Side-chain changes in a minibinder against a DUF1327 domain-containing protein

The target sequence, from a DUF1327 domain-containing protein of Enterobacteriaceae: MNLQALKQALKPKLNETKIDGFTVYIHRPSIKDASNCTTLEAVLVYCVKDENGKPIFALEDDNDLINVSEIDQVLANEIYIKVLALISTEDEVDSTEKK

The starting minibinder, 90 residues long: SEAEARRQAYIYMGFLFINTQMMHTIFMNFRKEYRAEGGKNKRLKRMMRQLKTLMKRFLKQHKRLLKKHPGEEQKEQFKIMKEALAEVLQ

Here is the predicted structure of the unmutated complex.
Amino acid sequence: MNLQALKQALKPKLNETKIDGFTVYIHRPSIKDASNCTTLEAVLVYCVKDENGKPIFALEDDNDLINVSEIDQVLANEIYIKVLALISTEDEVDSTEKK
Amino acid sequence: SEAEARRQAYIYMGFLFINTQMMHTIFMNFRKEYRAEGGKNKRLKRMMRQLKTLMKRFLKQHKRLLKKHPGEEQKEQFKIMKEALAEVLQ
Repeated sequence: MNLQALKQALKPKLNETKIDGFTVYIHRPSIKDASNCTTLEAVLVYCVKDENGKPIFALEDDNDLINVSEIDQVLANEIYIKVLALISTEDEVDSTEKK
Repeated sequence: SEAEARRQAYIYMGFLFINTQMMHTIFMNFRKEYRAEGGKNKRLKRMMRQLKTLMKRFLKQHKRLLKKHPGEEQKEQFKIMKEALAEVLQ
């Protein structure tokens, strides 16, 4: 068994999606991050990544990240909806209930 | 352990609850805008439909977890989520 392959299998799965011509990678929040995902903005910060698995958004102005409060509201809501759609899968519910 | 499973379930139920309340807020704002524009904005209508679907799914998941891991705070969450969904279905 390859330890690096196992580590990758246990991390949140990145899901490629396109929003208005841009490619972003969304994933379910980790257990740690789930308690922090109390707003739309937090969900975008914690659950939306670039192709390298790095954050794209920040809650405040940042040198390398997009301030989430400055993006188009409709686009922000659309990204949020797509992330929440990942969370509602049967696999996540079954895993919680069977443990 | 059972205690750990219950703890993780309660964290997830809180997540479902909080984000259902956010979806309710977004839906109500979209519905106000949709009606103000004469009911012809197909993008808003599509997003409103998606929100309804997600709110139903979150309520179903919360109910499943609540049955397996009963809790007074979580029963109140479920009641509030159910009321929020009822408002968007009107």

The site was largely helical. Target residues Val74, Asn77, Glu78, Tyr80, Ile81, Leu84, Ala85, Ile87 and Ser88 formed a strip with a hydrophobic middle, beside a patch made of Ala34 and the loop residues Cys37 and Thr38. Binder helix 1 spanned the patch and the strip, while helix 2 ran along the strip. All structures and binding effects described here were computed, and none was measured. Each trial altered the template, meaning the best binder up to that point.

Trial 1 combined p.Ala5Glu in helix 1 with p.Leu54Tyr in helix 2. Binder Ala5 had no lasting contact with the target, whereas Leu54 rested on target Ile81, Leu84 and Ala85. Predicted binding was far weaker, and the template was kept. The variant could not be placed reliably on the target. A bulky aromatic ring may have crowded the strip, although this trial alone could not separate the changes.

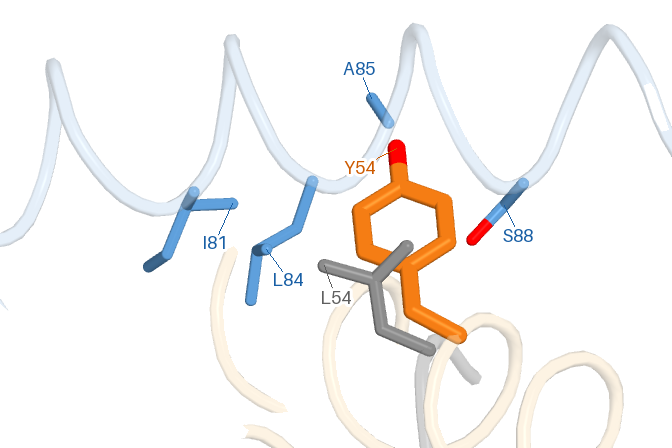
The change p.Leu54Tyr, with the old side chain in gray, the new one in orange, and target Ile81, Leu84, Ala85 and Ser88 in blue. Only one of the repeated predictions is pictured each time, with dashes for its possible hydrogen bonds; the discussion ignores those that don't recur across predictions.

Trial 2 paired p.Ala5Glu with p.Ile18Leu in helix 1, where isoleucine touched target Thr38. The pair was predicted to be neutral and was not retained. Binder Leu18 still met Thr38, Glu5 stayed clear of the target, and Gln61 lost its hydrogen bond to the backbone of target Ser88. The tolerance of glutamate here pointed to tyrosine as the likely problem in trial 1.

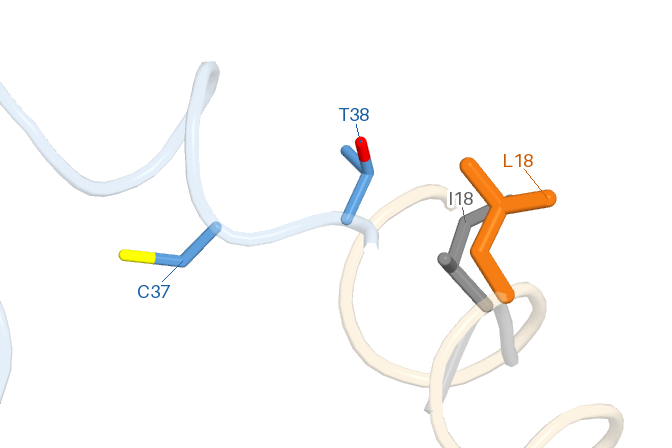
The change p.Ile18Leu beside target Cys37 and Thr38.

Trial 3 introduced p.Phe15His in helix 1 and p.Arg64His in helix 2. Binder Phe15 lay against target Ala34, Cys37 and Ile87, while Arg64 had no regular partner. The variant underperformed in silico and was set aside. Binder His15 only grazed target Ala34 and Ser35, His64 reached target Thr96 and Glu97, and Gln61 gained a hydrogen bond to target Ser88. A polar ring at position 15 plausibly gave up more nonpolar packing than the new contacts repaid, but neither change was tested alone.

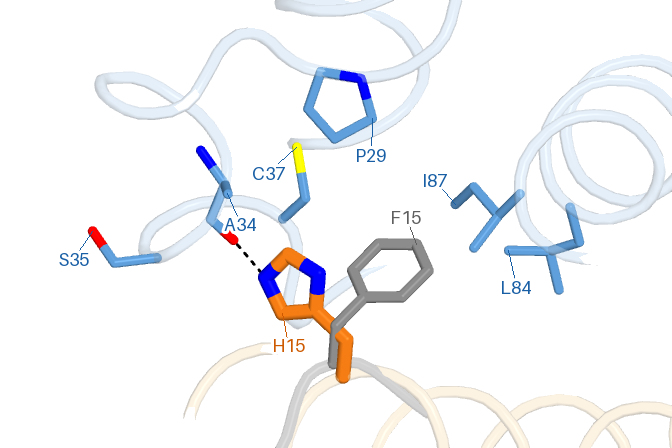
The change p.Phe15His among target Pro29, Ala34, Ser35, Cys37, Leu84 and Ile87.

Trial 4 made p.Met22Phe in helix 1 and p.Met47Tyr in helix 2. Binder Met22 touched target Tyr80, and Met47 covered target Val74, Glu78 and Ile81. Together the changes were predicted to diminish binding, so both methionines stayed. Binder Phe22 added target Thr38 and Thr39 to its neighbors, and Tyr47 kept the old contacts while forming a hydrogen bond to Glu78. These gains did not explain the outcome. One or both rigid rings may have fitted less comfortably than flexible methionine.

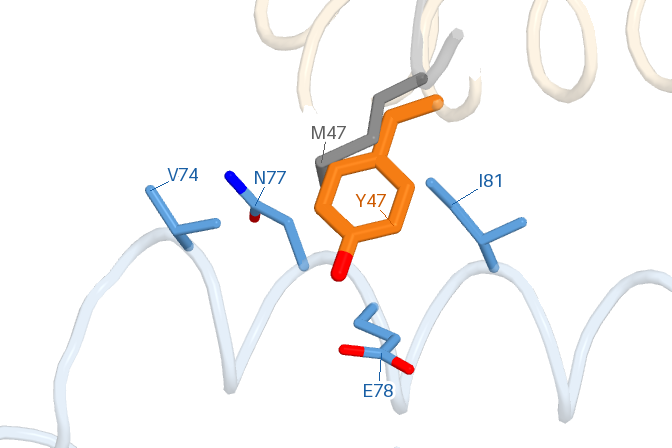
The change p.Met47Tyr with target Val74, Asn77, Glu78 and Ile81.

Trial 5 brought together p.Met23Tyr in helix 1 and p.Leu51Phe in helix 2, whose original side chains met target Leu84 and Ile81, respectively. The combination was predicted to be strongly deleterious and was dropped. No dependable bound arrangement emerged. Both positions faced the middle of the strip, where a larger side chain at either could have held the helices away from the target.

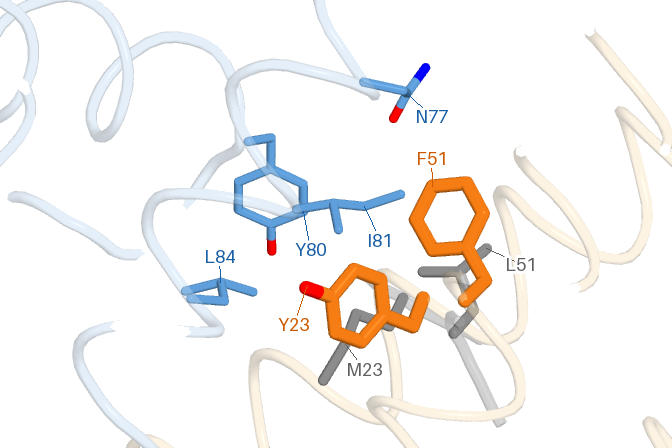
The changes p.Met23Tyr and p.Leu51Phe with target Asn77, Tyr80, Ile81 and Leu84.

Trial 6 applied p.Ile18Ala and p.Ile26Met, both in helix 1. Binder Ile18 contacted target Thr38, and Ile26 sat against target Asn77 and Tyr80. This variant outperformed the template in silico and replaced it. Binder Ala18 still touched Thr38, while Met26 kept its partners and also reached target Ile81. The hydrogen bond from binder Gln61 to the target backbone was lost. Methionine's longer, unbranched chain may have followed the hydrophobic surface more closely, though the alanine could also have contributed.

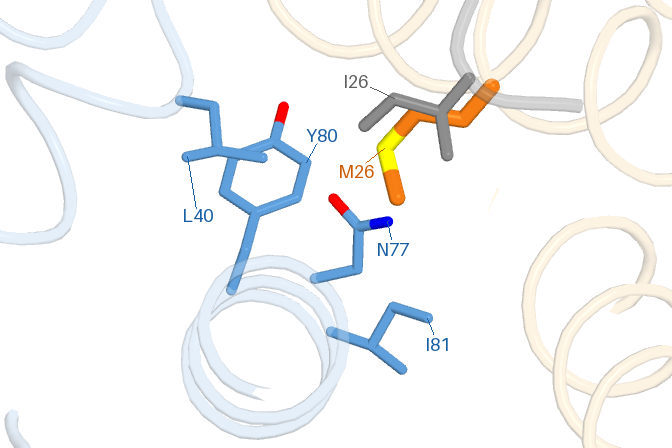
The change p.Ile26Met near target Leu40, Asn77, Tyr80 and Ile81.

Trial 7 tested p.Leu54Ile alone. In this template, binder Leu54 touched target Leu84 and Ala85. Predicted binding was stronger, and the change was carried forward. Ile54 also met target Ile81, and binder Gln61 regained its hydrogen bond to the backbone of target Ser88. Isoleucine matches leucine in size but branches closer to the backbone, so the gain probably came from shape.

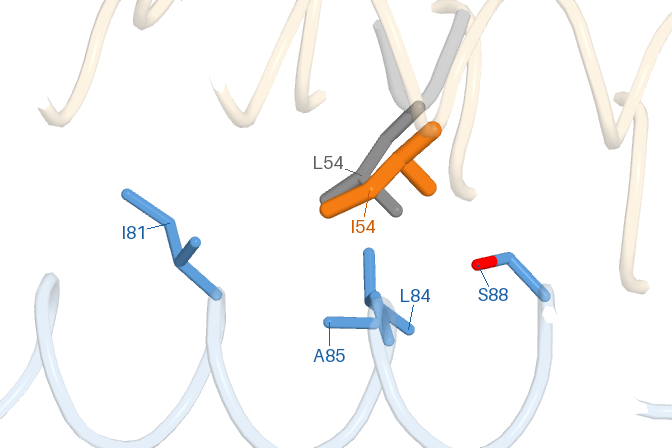
The change p.Leu54Ile facing target Ile81, Leu84, Ala85 and Ser88.

Trial 8 combined p.Phe15Leu and p.Ala18Asp in helix 1. Binder Phe15 now lay against target Pro29, Cys37 and Ile87, and Ala18 against target Thr38. The pair was predicted to boost binding, and both changes entered the template. Binder Leu15 settled on target Ala34 and Cys37, and Asp18 stayed on Thr38 without a new hydrogen bond. Unlike the earlier histidine, leucine kept position 15 nonpolar, while aspartate may have suited a partly exposed spot by the loop. Their separate contributions remained unknown.

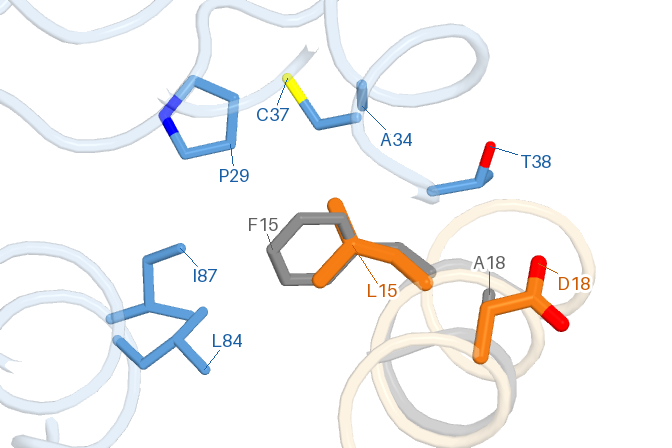
The changes p.Phe15Leu and p.Ala18Asp with target Pro29, Ala34, Cys37, Thr38, Leu84 and Ile87.

Trial 9 made p.Arg57Glu and p.Gln61Lys in helix 2. Binder Arg57 leaned on target Ser88, and Gln61 was hydrogen-bonded to that serine's backbone. Predicted binding was essentially unchanged, and the template stood. Both new side chains touched Ser88 without the hydrogen bond, and binder Met47 picked up contact with target Glu78. This end of the interface seemed to depend little on that bond or on the exact placement of charges.

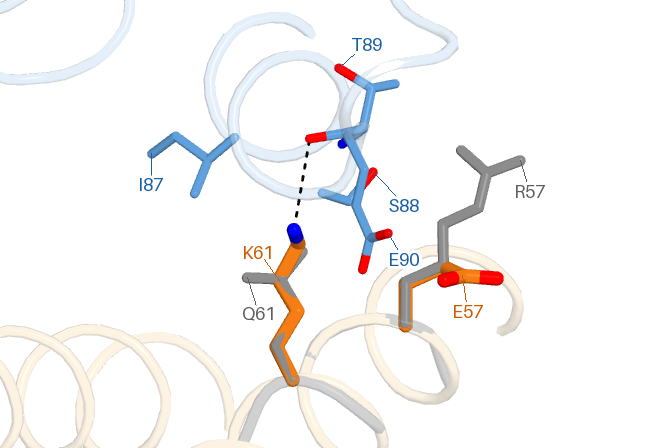
The changes p.Gln61Lys and p.Arg57Glu beside target Ile87, Ser88, Thr89 and Glu90.

Trial 10 joined p.Tyr12Asn in helix 1 to p.Leu51Val in helix 2. Binder Tyr12, initially hydrogen-bonded to the backbone of target Ile87, now only brushed that residue, while Leu51 contacted target Ile81. The variant matched the template in silico and was not adopted. Binder Asn12 skimmed target Ala34 and Val51 held on to Ile81, while binder Leu15 and Phe30 gained contact with target Ile87 and Ile81, respectively. A smaller aliphatic residue apparently sufficed at position 51.

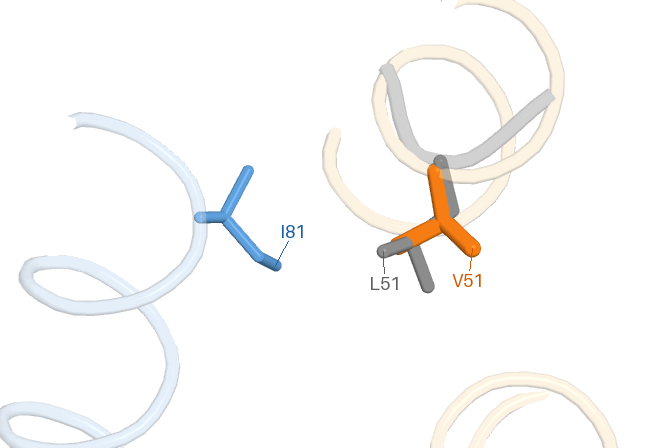
The change p.Leu51Val next to target Ile81.

Trial 11 consisted of p.Arg43Asn in helix 2, where arginine formed salt bridges with target Asp20 and Glu78. The change was predicted to be neutral, and arginine was kept. Binder Asn43 made no persistent contact with the target. Salt bridges at an interface rim often contribute little because water competes for the charges, which may have been the case here.

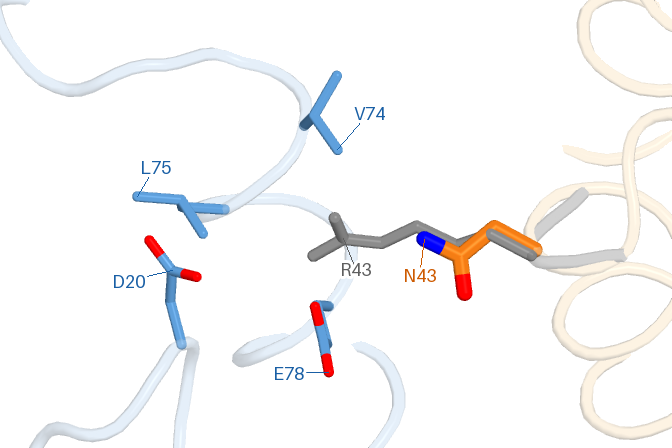
The change p.Arg43Asn with target Asp20, Val74, Leu75 and Glu78.

Trial 12 tested p.Ile54Trp, replacing a side chain that now rested on target Leu84 and Ala85. The variant underperformed by a wide margin in silico and was discarded. It had no trustworthy docked position from which to read contacts. As a lone change, it supported the inference from trial 1 that binder position 54 had too little room for a large aromatic ring.

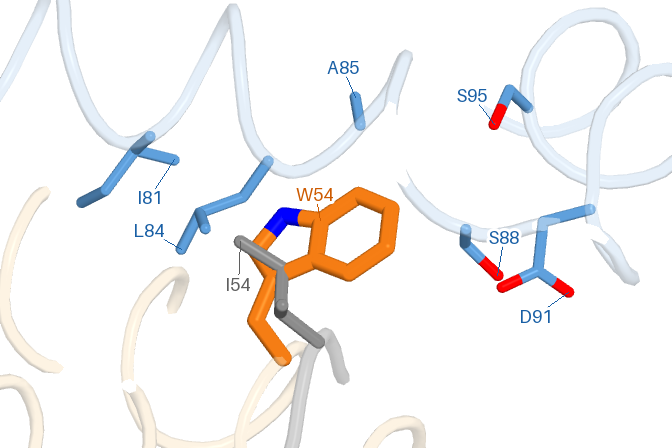
The change p.Ile54Trp among target Ile81, Leu84, Ala85, Ser88, Asp91 and Ser95.

Trial 13 made p.Leu15Met in helix 1, where leucine touched target Ala34 and Cys37. Predicted binding stayed about level, so leucine remained. Binder Met15 preserved those contacts and extended to target Pro29. The patch appeared to accept either nonpolar chain without rewarding the extra reach.

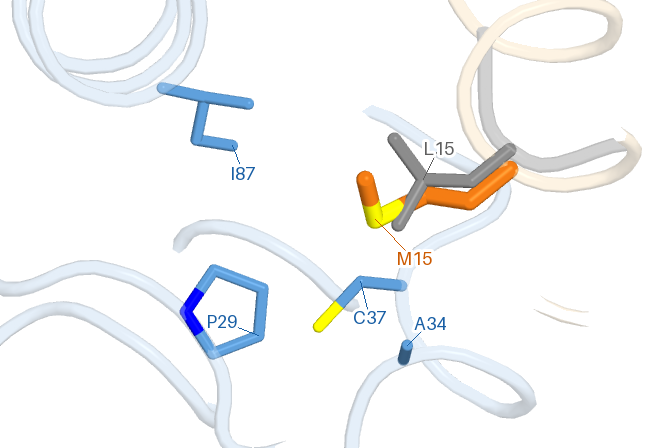
The change p.Leu15Met near target Pro29, Ala34, Cys37 and Ile87.

Trial 14 applied p.Ile54Leu, restoring the starting residue where isoleucine met target Leu84 and Ala85. The change was predicted to be deleterious, and isoleucine stayed. Leucine touched the same residues, but binder Arg43 lost its salt bridge to target Asp20, and Gln61 its bond to the backbone of target Ser88. Since each interaction had been lost before without a predicted penalty, the losses may have signaled a subtly different seating of helix 2. The preference for isoleucine agreed with trial 7.

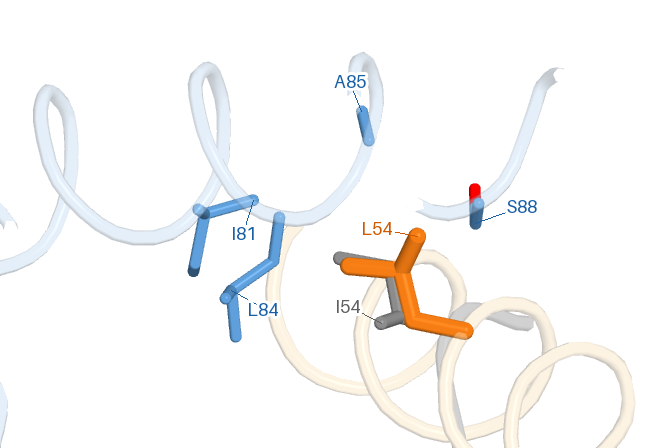
The change p.Ile54Leu facing target Ile81, Leu84, Ala85 and Ser88.

Trial 15 paired p.Ile11Val in helix 1 with p.Arg46His in helix 2. Binder Ile11 lay on target Ala34 and Ser35, and Arg46 formed a salt bridge with target Glu78. The variant performed on a par with the template in silico and was not kept. Binder Val11 retained the packing, whereas His46 no longer engaged the target, suggesting that this salt bridge was also dispensable.

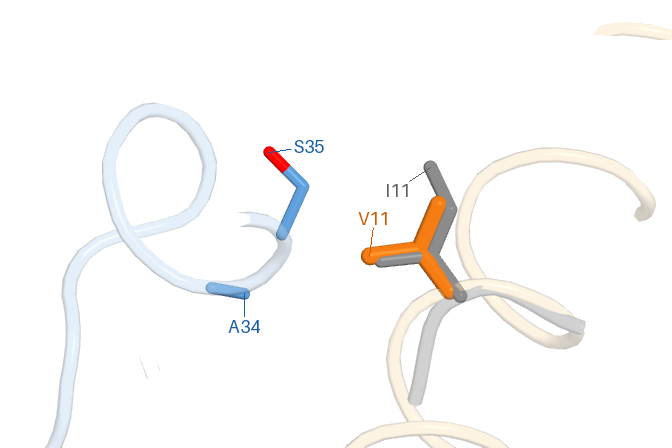
The change p.Ile11Val beside target Ala34 and Ser35.

Trial 16 introduced p.Arg43Lys and p.Thr53Ile in helix 2. Binder Arg43 paired with target Asp20 and Glu78, while Thr53 had no stable contact. The changes were predicted to neither boost nor diminish binding, leaving the template in place. Binder Lys43 bridged only to Glu78, and Ile53 stayed off the target. Elsewhere, binder Tyr12 gained a hydrogen bond to target Glu90, and binder Arg64 a salt bridge to target Asp91. Rearranging polar contacts at the rim again seemed to matter little.

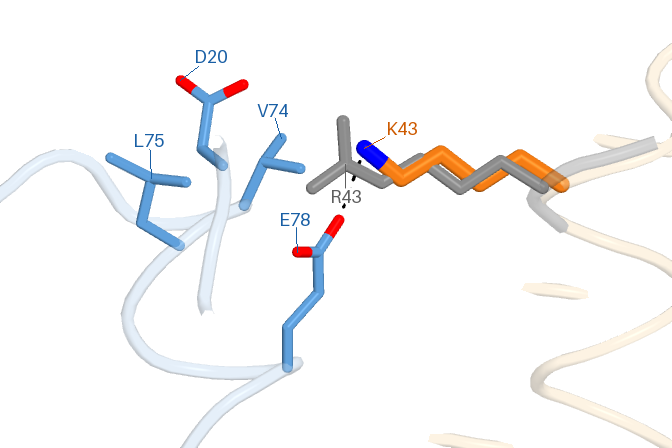
The change p.Arg43Lys with target Asp20, Val74, Leu75 and Glu78.

The best design overall was the template from trial 8, whose predicted binding was far stronger than that of the start. It differed by p.Phe15Leu, p.Ile18Asp, p.Ile26Met and p.Leu54Ile, and its interface was modelled with confidence.

Its sequence: SEAEARRQAYIYMGLLFDNTQMMHTMFMNFRKEYRAEGGKNKRLKRMMRQLKTIMKRFLKQHKRLLKKHPGEEQKEQFKIMKEALAEVLQ

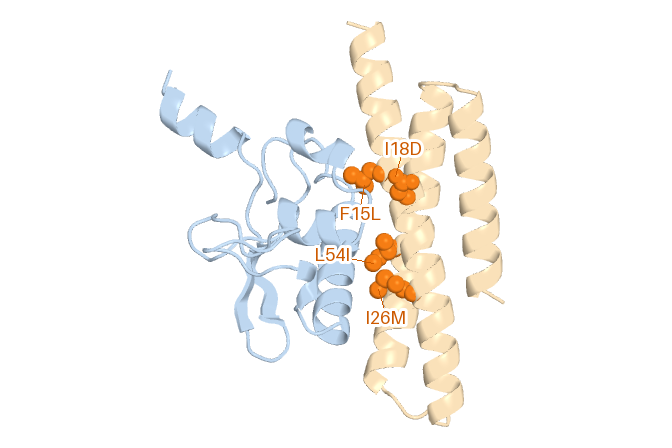
The whole final complex, with the target in pale blue, the binder in pale orange, and the side chains that differ from the start as orange spheres.

The predictions favored a binder that covered target Tyr80, Ile81, Leu84 and Ala85 with well-fitted aliphatic side chains. The clearest preference was at binder position 54, where isoleucine outperformed leucine in silico. Methionine at 26, leucine at 15 and aspartate at 18 came from pairs predicted to be beneficial, and methionine served about equally well at 15. The favored design also kept methionines at 22, 23 and 47 and leucine at 51, where valine was tolerated. Binder Asn19, hydrogen-bonded to target Tyr80 and the Cys37 backbone, and binder Phe30, Gln50 and Phe58 along the strip were never varied, so their importance was untested.

The predictions were permissive at binder positions 11, 12, 43, 46, 57 and 61. They argued against a large aromatic residue at 54 and, on the less certain evidence of paired changes, against rings at 22, 23, 47 and 51 and histidine at 15. Overall, they favored a close fit over the hydrophobic strip more than added bulk or extra polar contacts at its edges.